# Mutating a minibinder against PqqD

The target is coenzyme PQQ biosynthesis protein PqqD, from the Terrabacteria group.

Target sequence: MGINFAMRVSVPEDVLIRELDGESVILNLKSERYFGLDEVGTRMWEVLSTSETIADAYQTLLSEYDVVPEQLQSDLDNLLEQLIQNGLINVSN

Starting binder: QKKKKKKYKKPKLYIFDIGKNKKNLSPLEKEVISVQRKLRDALVNGSPKADYYEDRLINLLKQLEEEEGVEAMADYFFMFMLYKLFFKAKQ

A model of the two together, with the target as the first chain:
Amino acid sequence: MGINFAMRVSVPEDVLIRELDGESVILNLKSERYFGLDEVGTRMWEVLSTSETIADAYQTLLSEYDVVPEQLQSDLDNLLEQLIQNGLINVSN
Amino acid sequence: QKKKKKKYKKPKLYIFDIGKNKKNLSPLEKEVISVQRKLRDALVNGSPKADYYEDRLINLLKQLEEEEGVEAMADYFFMFMLYKLFFKAKQ
Repeated sequence: MGINFAMRVSVPEDVLIRELDGESVILNLKSERYFGLDEVGTRMWEVLSTSETIADAYQTLLSEYDVVPEQLQSDLDNLLEQLIQNGLINVSN
Repeated sequence: QKKKKKKYKKPKLYIFDIGKNKKNLSPLEKEVISVQRKLRDALVNGSPKADYYEDRLINLLKQLEEEEGVEAMADYFFMFMLYKLFFKAKQ
């Protein structure tokens, strides 16, 4: 159930994203669904997409935001679960 | 170093489920959704009909606002504008 932060993230080929004024819109071509990410969610997506592992992304985000570690870990885990459930990312070893 | 940390708030993922959970779509709303899907397919496939469906969608959104009000139209207009954003770079 919980996501192992040693895992890697990839974005499926059928998922398109565009940033506008710090927020994002995501189109899943396969499901025909549209999503939005607020500013923090957008940054989390960017860091997840450019980091080796989720743990690396977590450390980057912790250095960037005024947030306690446990809150960031919980929020990142929750966002990842939502992204996976909606087919917007894959995680792998 | 004087690197300031950004203000934090819990990230939010928004799901735009226009028309999919609504049981009582008006005939005009159904037409908007139908034409929006045709526009998407035309853009994805590089069809020359994309301009036709875009123009038709603009007119349907104007009609929807006029007949059913700005609140009925707003979500569809927002998604149309985002849809244009996604496919603008193909030109």

All structures and changes in binding described here were predicted by a computational model, and none was measured.

## The N-terminal loop and the helices

The first candidate, K6E/Y8R/R40A, was a poorer predicted binder than the starting design. Binder Y8 had nestled among target V40, M44, Y65, V67 and L72, binder R40 had formed a salt bridge with target E32, and binder K6 had lain near the like-charged target R43. The mutant could not be placed reliably. Putting a charge into a hydrophobic patch and removing a salt bridge are both plausible costs, but neither was isolated.

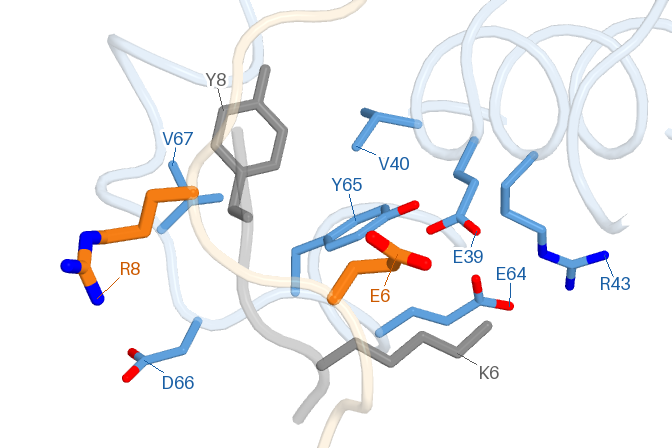
Y8R and K6E near target V40, R43 and Y65, with old side chains in gray, new ones in orange and target residues in blue. In every panel, a dashed line is a polar contact in that particular model; the description keeps to bonds found in a majority of the models.

A72V, in binder helix 3, left predicted binding about the same. Neither side chain kept in touch with the target, and the starting design remained the parent sequence.

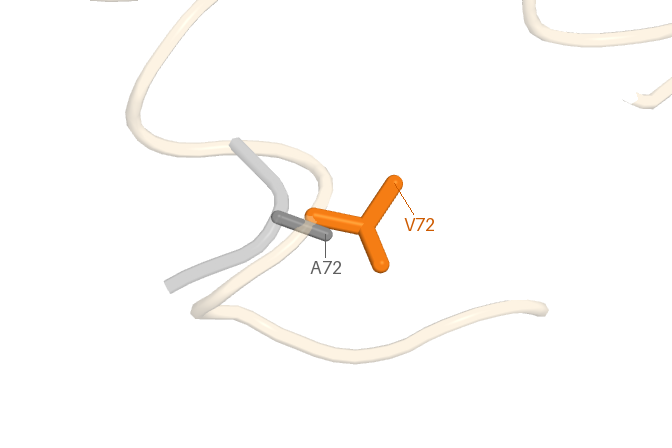
A72V, with the old binder overlaid on the new pose and no target residue near enough to draw.

## The strand and its surroundings

K20A/N21Q scored level with the parent sequence and was set aside. In the loop after the binder's strand, K20A removed hydrogen bonding to the backbone of target S31 and E32, while Q21 came to rest against target R33. A loss and a gain may have cancelled.

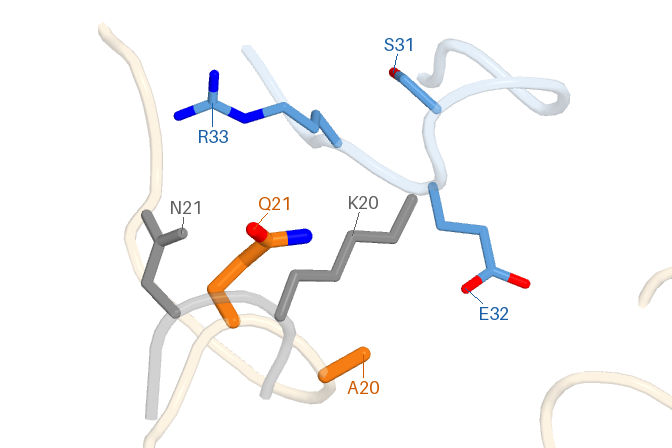
K20A/N21Q beside target S31, E32 and R33, with the old binder overlaid on the new pose.

I18T, in the same loop, was predicted to improve binding and entered the parent sequence. Isoleucine had made no lasting target contact, whereas the smaller, more polar threonine lay against target Y34. Binder R40 and Y83 also reached target L29, although binder F16 lost its backbone hydrogen bond to target Y34. The benefit may therefore reflect a broader reseating of the binder.

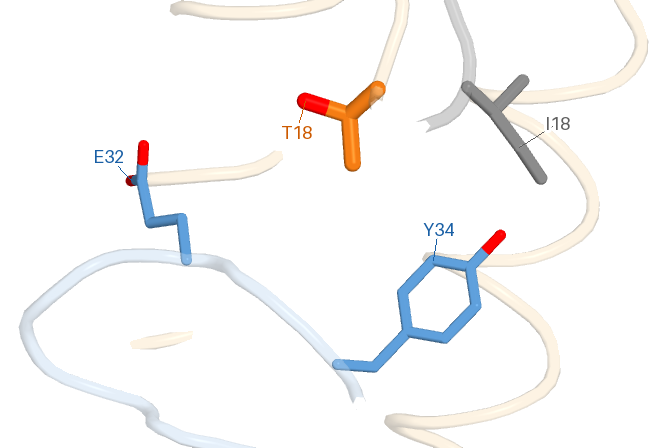
I18T with target E32 and Y34.

K5Y/L82M/L85N was computed to be unfavorable and was dropped. Binder Y5 kept the lysine's packing along target residues 63 to 66 but lost its hydrogen bond to the backbone of target L62. In helix 3, binder M82 added contact with target V25 and the N85 backbone bonded to target R18, yet the recent contacts with target L29 disappeared. No single mutation could be blamed.

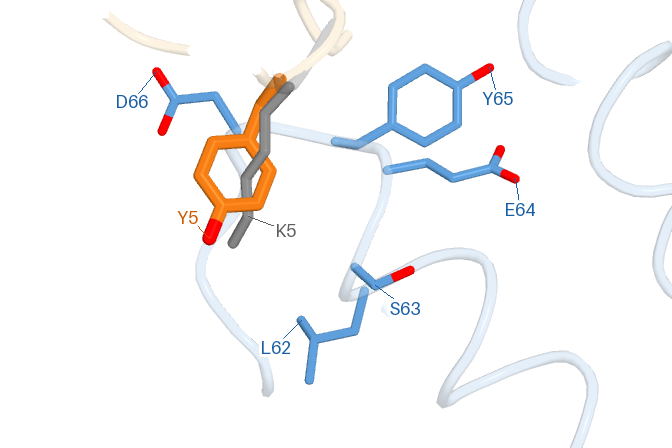
K5Y beside the target stretch from L62 to D66.

D17E made no appreciable difference to predicted binding and was not kept. In this parent sequence the loop aspartate had no stable partner, and the longer glutamate, with the same charge, only grazed target Y34.

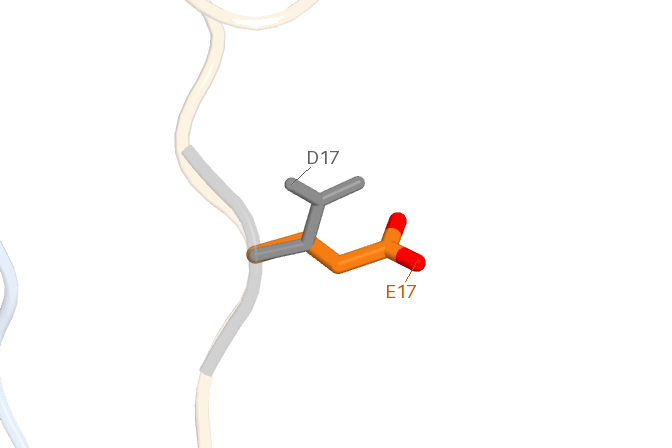
D17E, with no target residue close enough to show.

Y14E, in the binder's strand, also scored about even, leaving the parent sequence unchanged. The tyrosine's packing against target G36 and D38 vanished, but the backbone hydrogen bond to G36 survived, and binder F16 regained its bond to target Y34. Strands pair through main-chain atoms, which may explain why so different a side chain was tolerated.

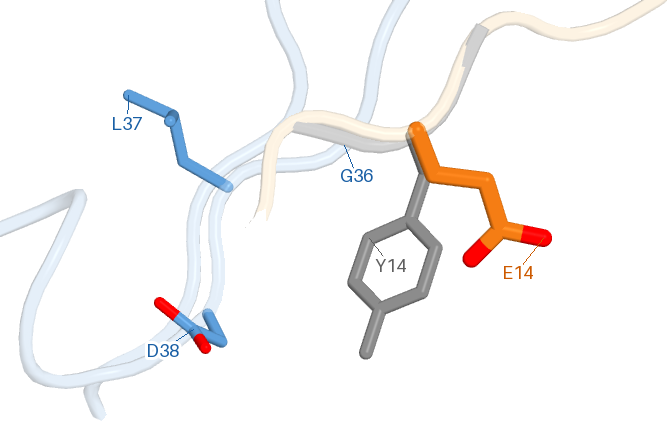
Y14E with target G36, L37 and D38.

The predicted effect of F16Y/F80Y was neutral, and the pair was not adopted. Each mutation added a hydroxyl to a ring. Binder Y16 lay against target Y34 and F35 as phenylalanine had, while position 80 in helix 3 had no persistent target contact in either form.

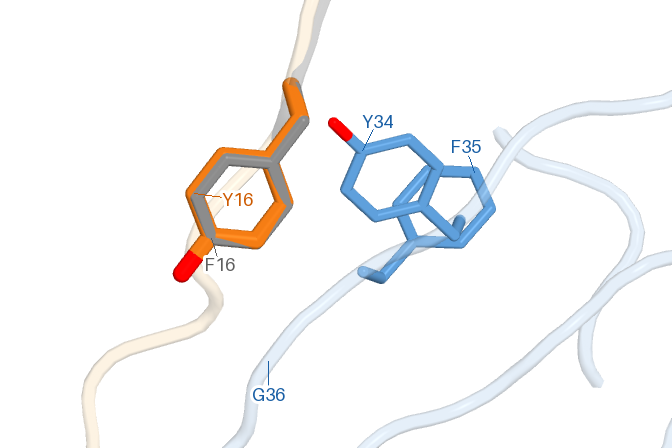
F16Y with target Y34, F35 and G36.

L13A/D17N scored below the parent sequence and was discarded. Binder L13 had reached from the strand to target L37, Q82 and L83, whereas alanine only skimmed that area, and binder P11 lost contact with target L79. Binder N17 merely brushed target R33 and Y34. Lost hydrophobic packing is the likelier explanation, though L13A was not tested alone.

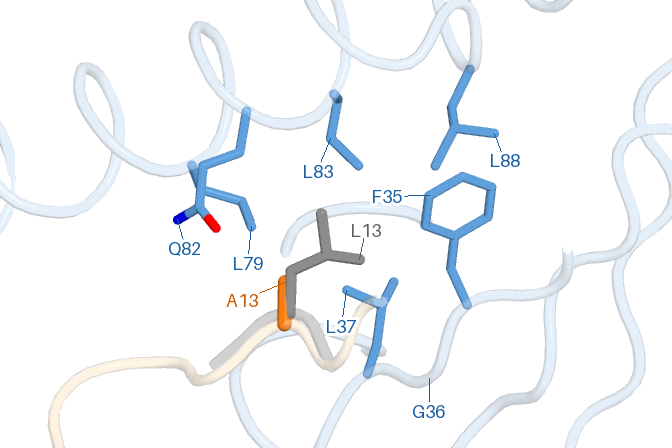
L13A among target L37, L79, Q82 and L83.

Y14E/K20A/F78Y scored above the parent sequence, and all three mutations were carried forward. Each site kept a partner: binder E14 bonded to the backbone of target G36, A20 touched target E32, and Y78 in helix 3 met target Y34. Nearby, binder D17 gained a salt bridge to target R33, T18 bonded to the target E32 backbone, and F16 recovered its backbone bond to target Y34. A better-seated strand and loop may account for the gain, but it cannot be assigned to one mutation.

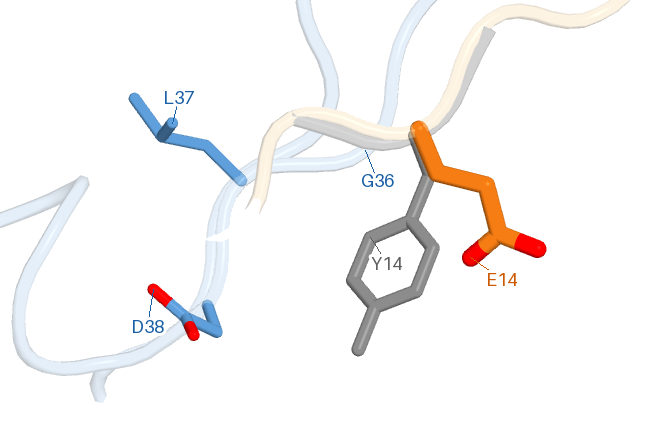
The Y14E site of this candidate, beside target G36, L37 and D38.

## Around the target's E32 to G36 strand and its Y65 loop

F16G/N21W was predicted to impair binding and was rejected. Glycine preserved the backbone bond to target Y34 but had no ring to cover target Y34 and F35. Binder W21 leaned on target R33, which lost its salt bridge to binder D17. Either the missing ring or the bulkier loop could have been responsible.

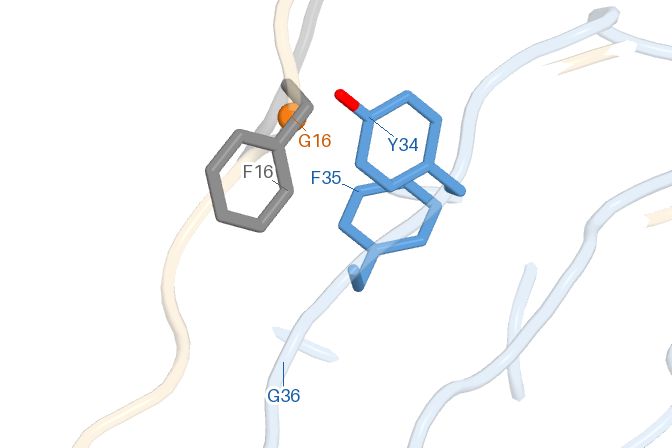
F16G opposite target Y34, F35 and G36.

F16W scored far below the parent sequence, which was retained. Tryptophan touched more of the target, adding V25 and G36, but the neighboring binder loop lost its links from D17 to target R33 and from T18 and A20 to target E32. The larger ring system may have pushed that loop out of place.

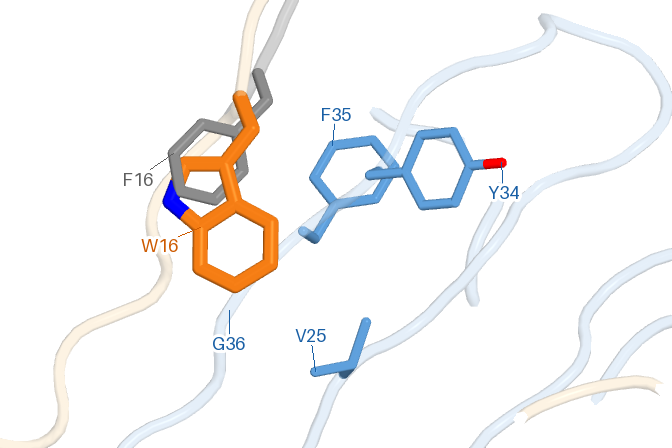
F16W with target V25, Y34, F35 and G36.

N21Q gave a better predicted binder and became part of the parent sequence. Asparagine had only just reached target S31, E32 and R33. Glutamine, longer by a methylene, hydrogen-bonded to the backbone of the first two and lay along R33, so extra reach probably mattered. The same mutation had been neutral when paired with K20A in the starting design, a reminder that an outcome belongs to a particular comparison.

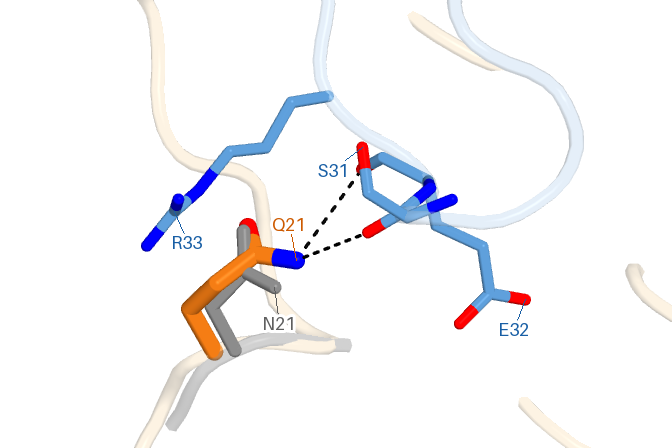
N21Q with target S31, E32 and R33.

K6Y/F16Y was computed to be neutral and was not taken forward. Binder Y6 removed the positive charge near target R43 and kept the backbone bonds to target E64 and D66, while binder Y16 reproduced the phenylalanine's contacts. Relieving the apparent repulsion brought no evident benefit, perhaps because position 6 worked mainly through its backbone.

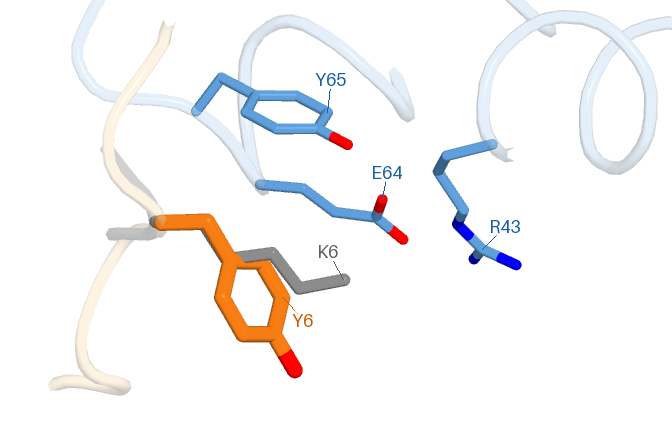
K6Y near target R43, E64 and Y65.

The predicted effect of F16L was strongly negative, so phenylalanine stayed. Leucine still touched target Y34 and F35 and kept the backbone bond, but binder T18 lost its hold on target E32 and Y34, and binder A20 left E32. Hydrophobicity alone seems insufficient here: a flat ring of phenylalanine's size may be needed to position the adjoining loop.

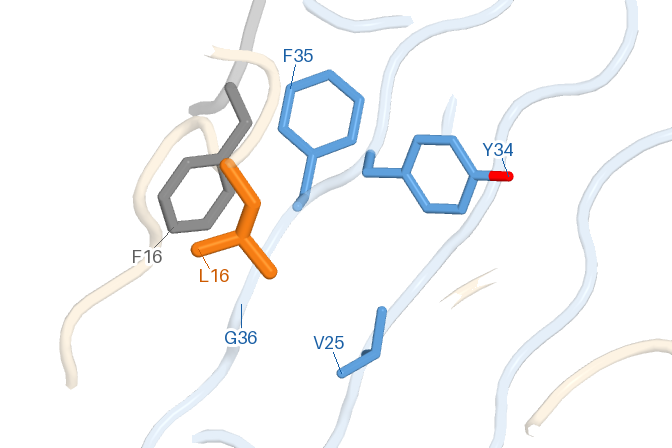
F16L with target V25, Y34, F35 and G36.

F16Y alone scored on a par with the parent sequence and was not adopted. Its packing against target Y34 and F35 and its backbone bond were unchanged, consistent with a site suited to a single six-membered ring and indifferent to the hydroxyl.

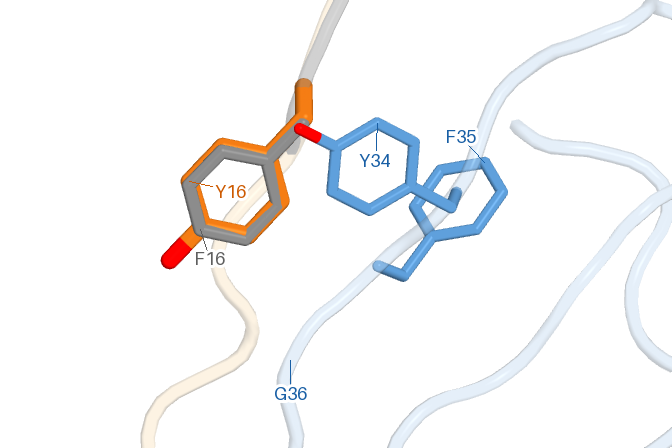
F16Y as a single mutation, beside target Y34, F35 and G36.

F16Y/M79L was computed to be favorable, and both mutations were kept. Because F16Y alone had been neutral in the same parent sequence, the gain points to M79L in helix 3, at least alongside Y16. Methionine had rested against target L27, E32 and R33, whereas leucine made only glancing contact with L27 and E32, and binder Q21 lost its bond to target E32. These contacts do not explain the improvement.

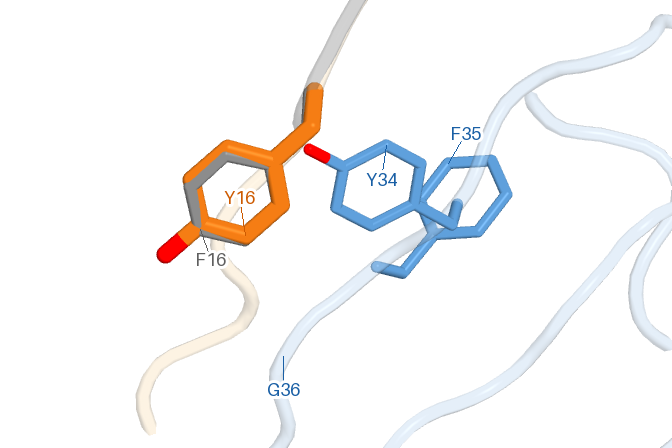
The F16Y site of F16Y/M79L, with target Y34, F35 and G36.

## The whole interface

The best design overall carried Y14E/F16Y/I18T/K20A/N21Q/F78Y/M79L. It was a far better predicted binder than the starting design, and its interface was modelled with confidence.

Final binder: QKKKKKKYKKPKLEIYDTGAQKKNLSPLEKEVISVQRKLRDALVNGSPKADYYEDRLINLLKQLEEEEGVEAMADYFYLFMLYKLFFKAKQ

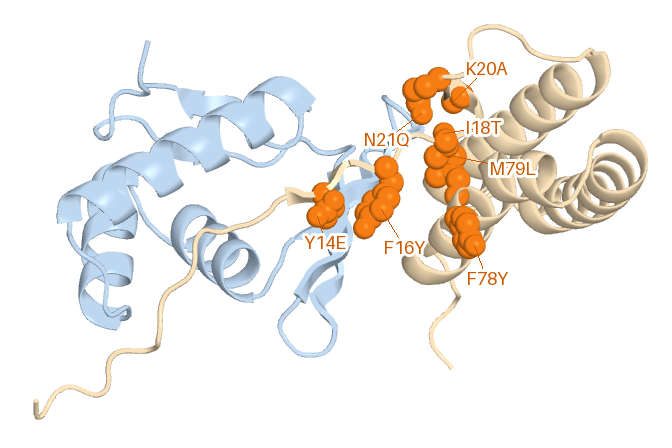
The final complex, with the target in pale blue, the binder in pale orange and side chains that differ from the start as orange spheres.

The predictions favored a binder strand paired through its backbone, at positions 14 and 16, with target G36 and Y34. Position 14 accepted tyrosine or glutamate, but position 16 did best with phenylalanine or tyrosine. Binder Y8 and L13 supplied hydrophobic bulk against the target's helices and appear worth keeping, although each was changed only alongside other mutations. Binder P11, F86 and F87 also covered hydrophobic surface but were never varied.

Around target S31 to Y34, the predictions favored polar side chains of suitable reach, namely threonine at binder position 18 and glutamine at 21, with leucine nearby at 79. Complementary charges completed this region, with binder D17 facing target R33 and binder R37 and R40 facing target E32.

The clearest substitutions to avoid were tryptophan and leucine at binder position 16. On weaker evidence from combined mutations, the predictions also disfavored glycine there, arginine at position 8 and alanine at position 13.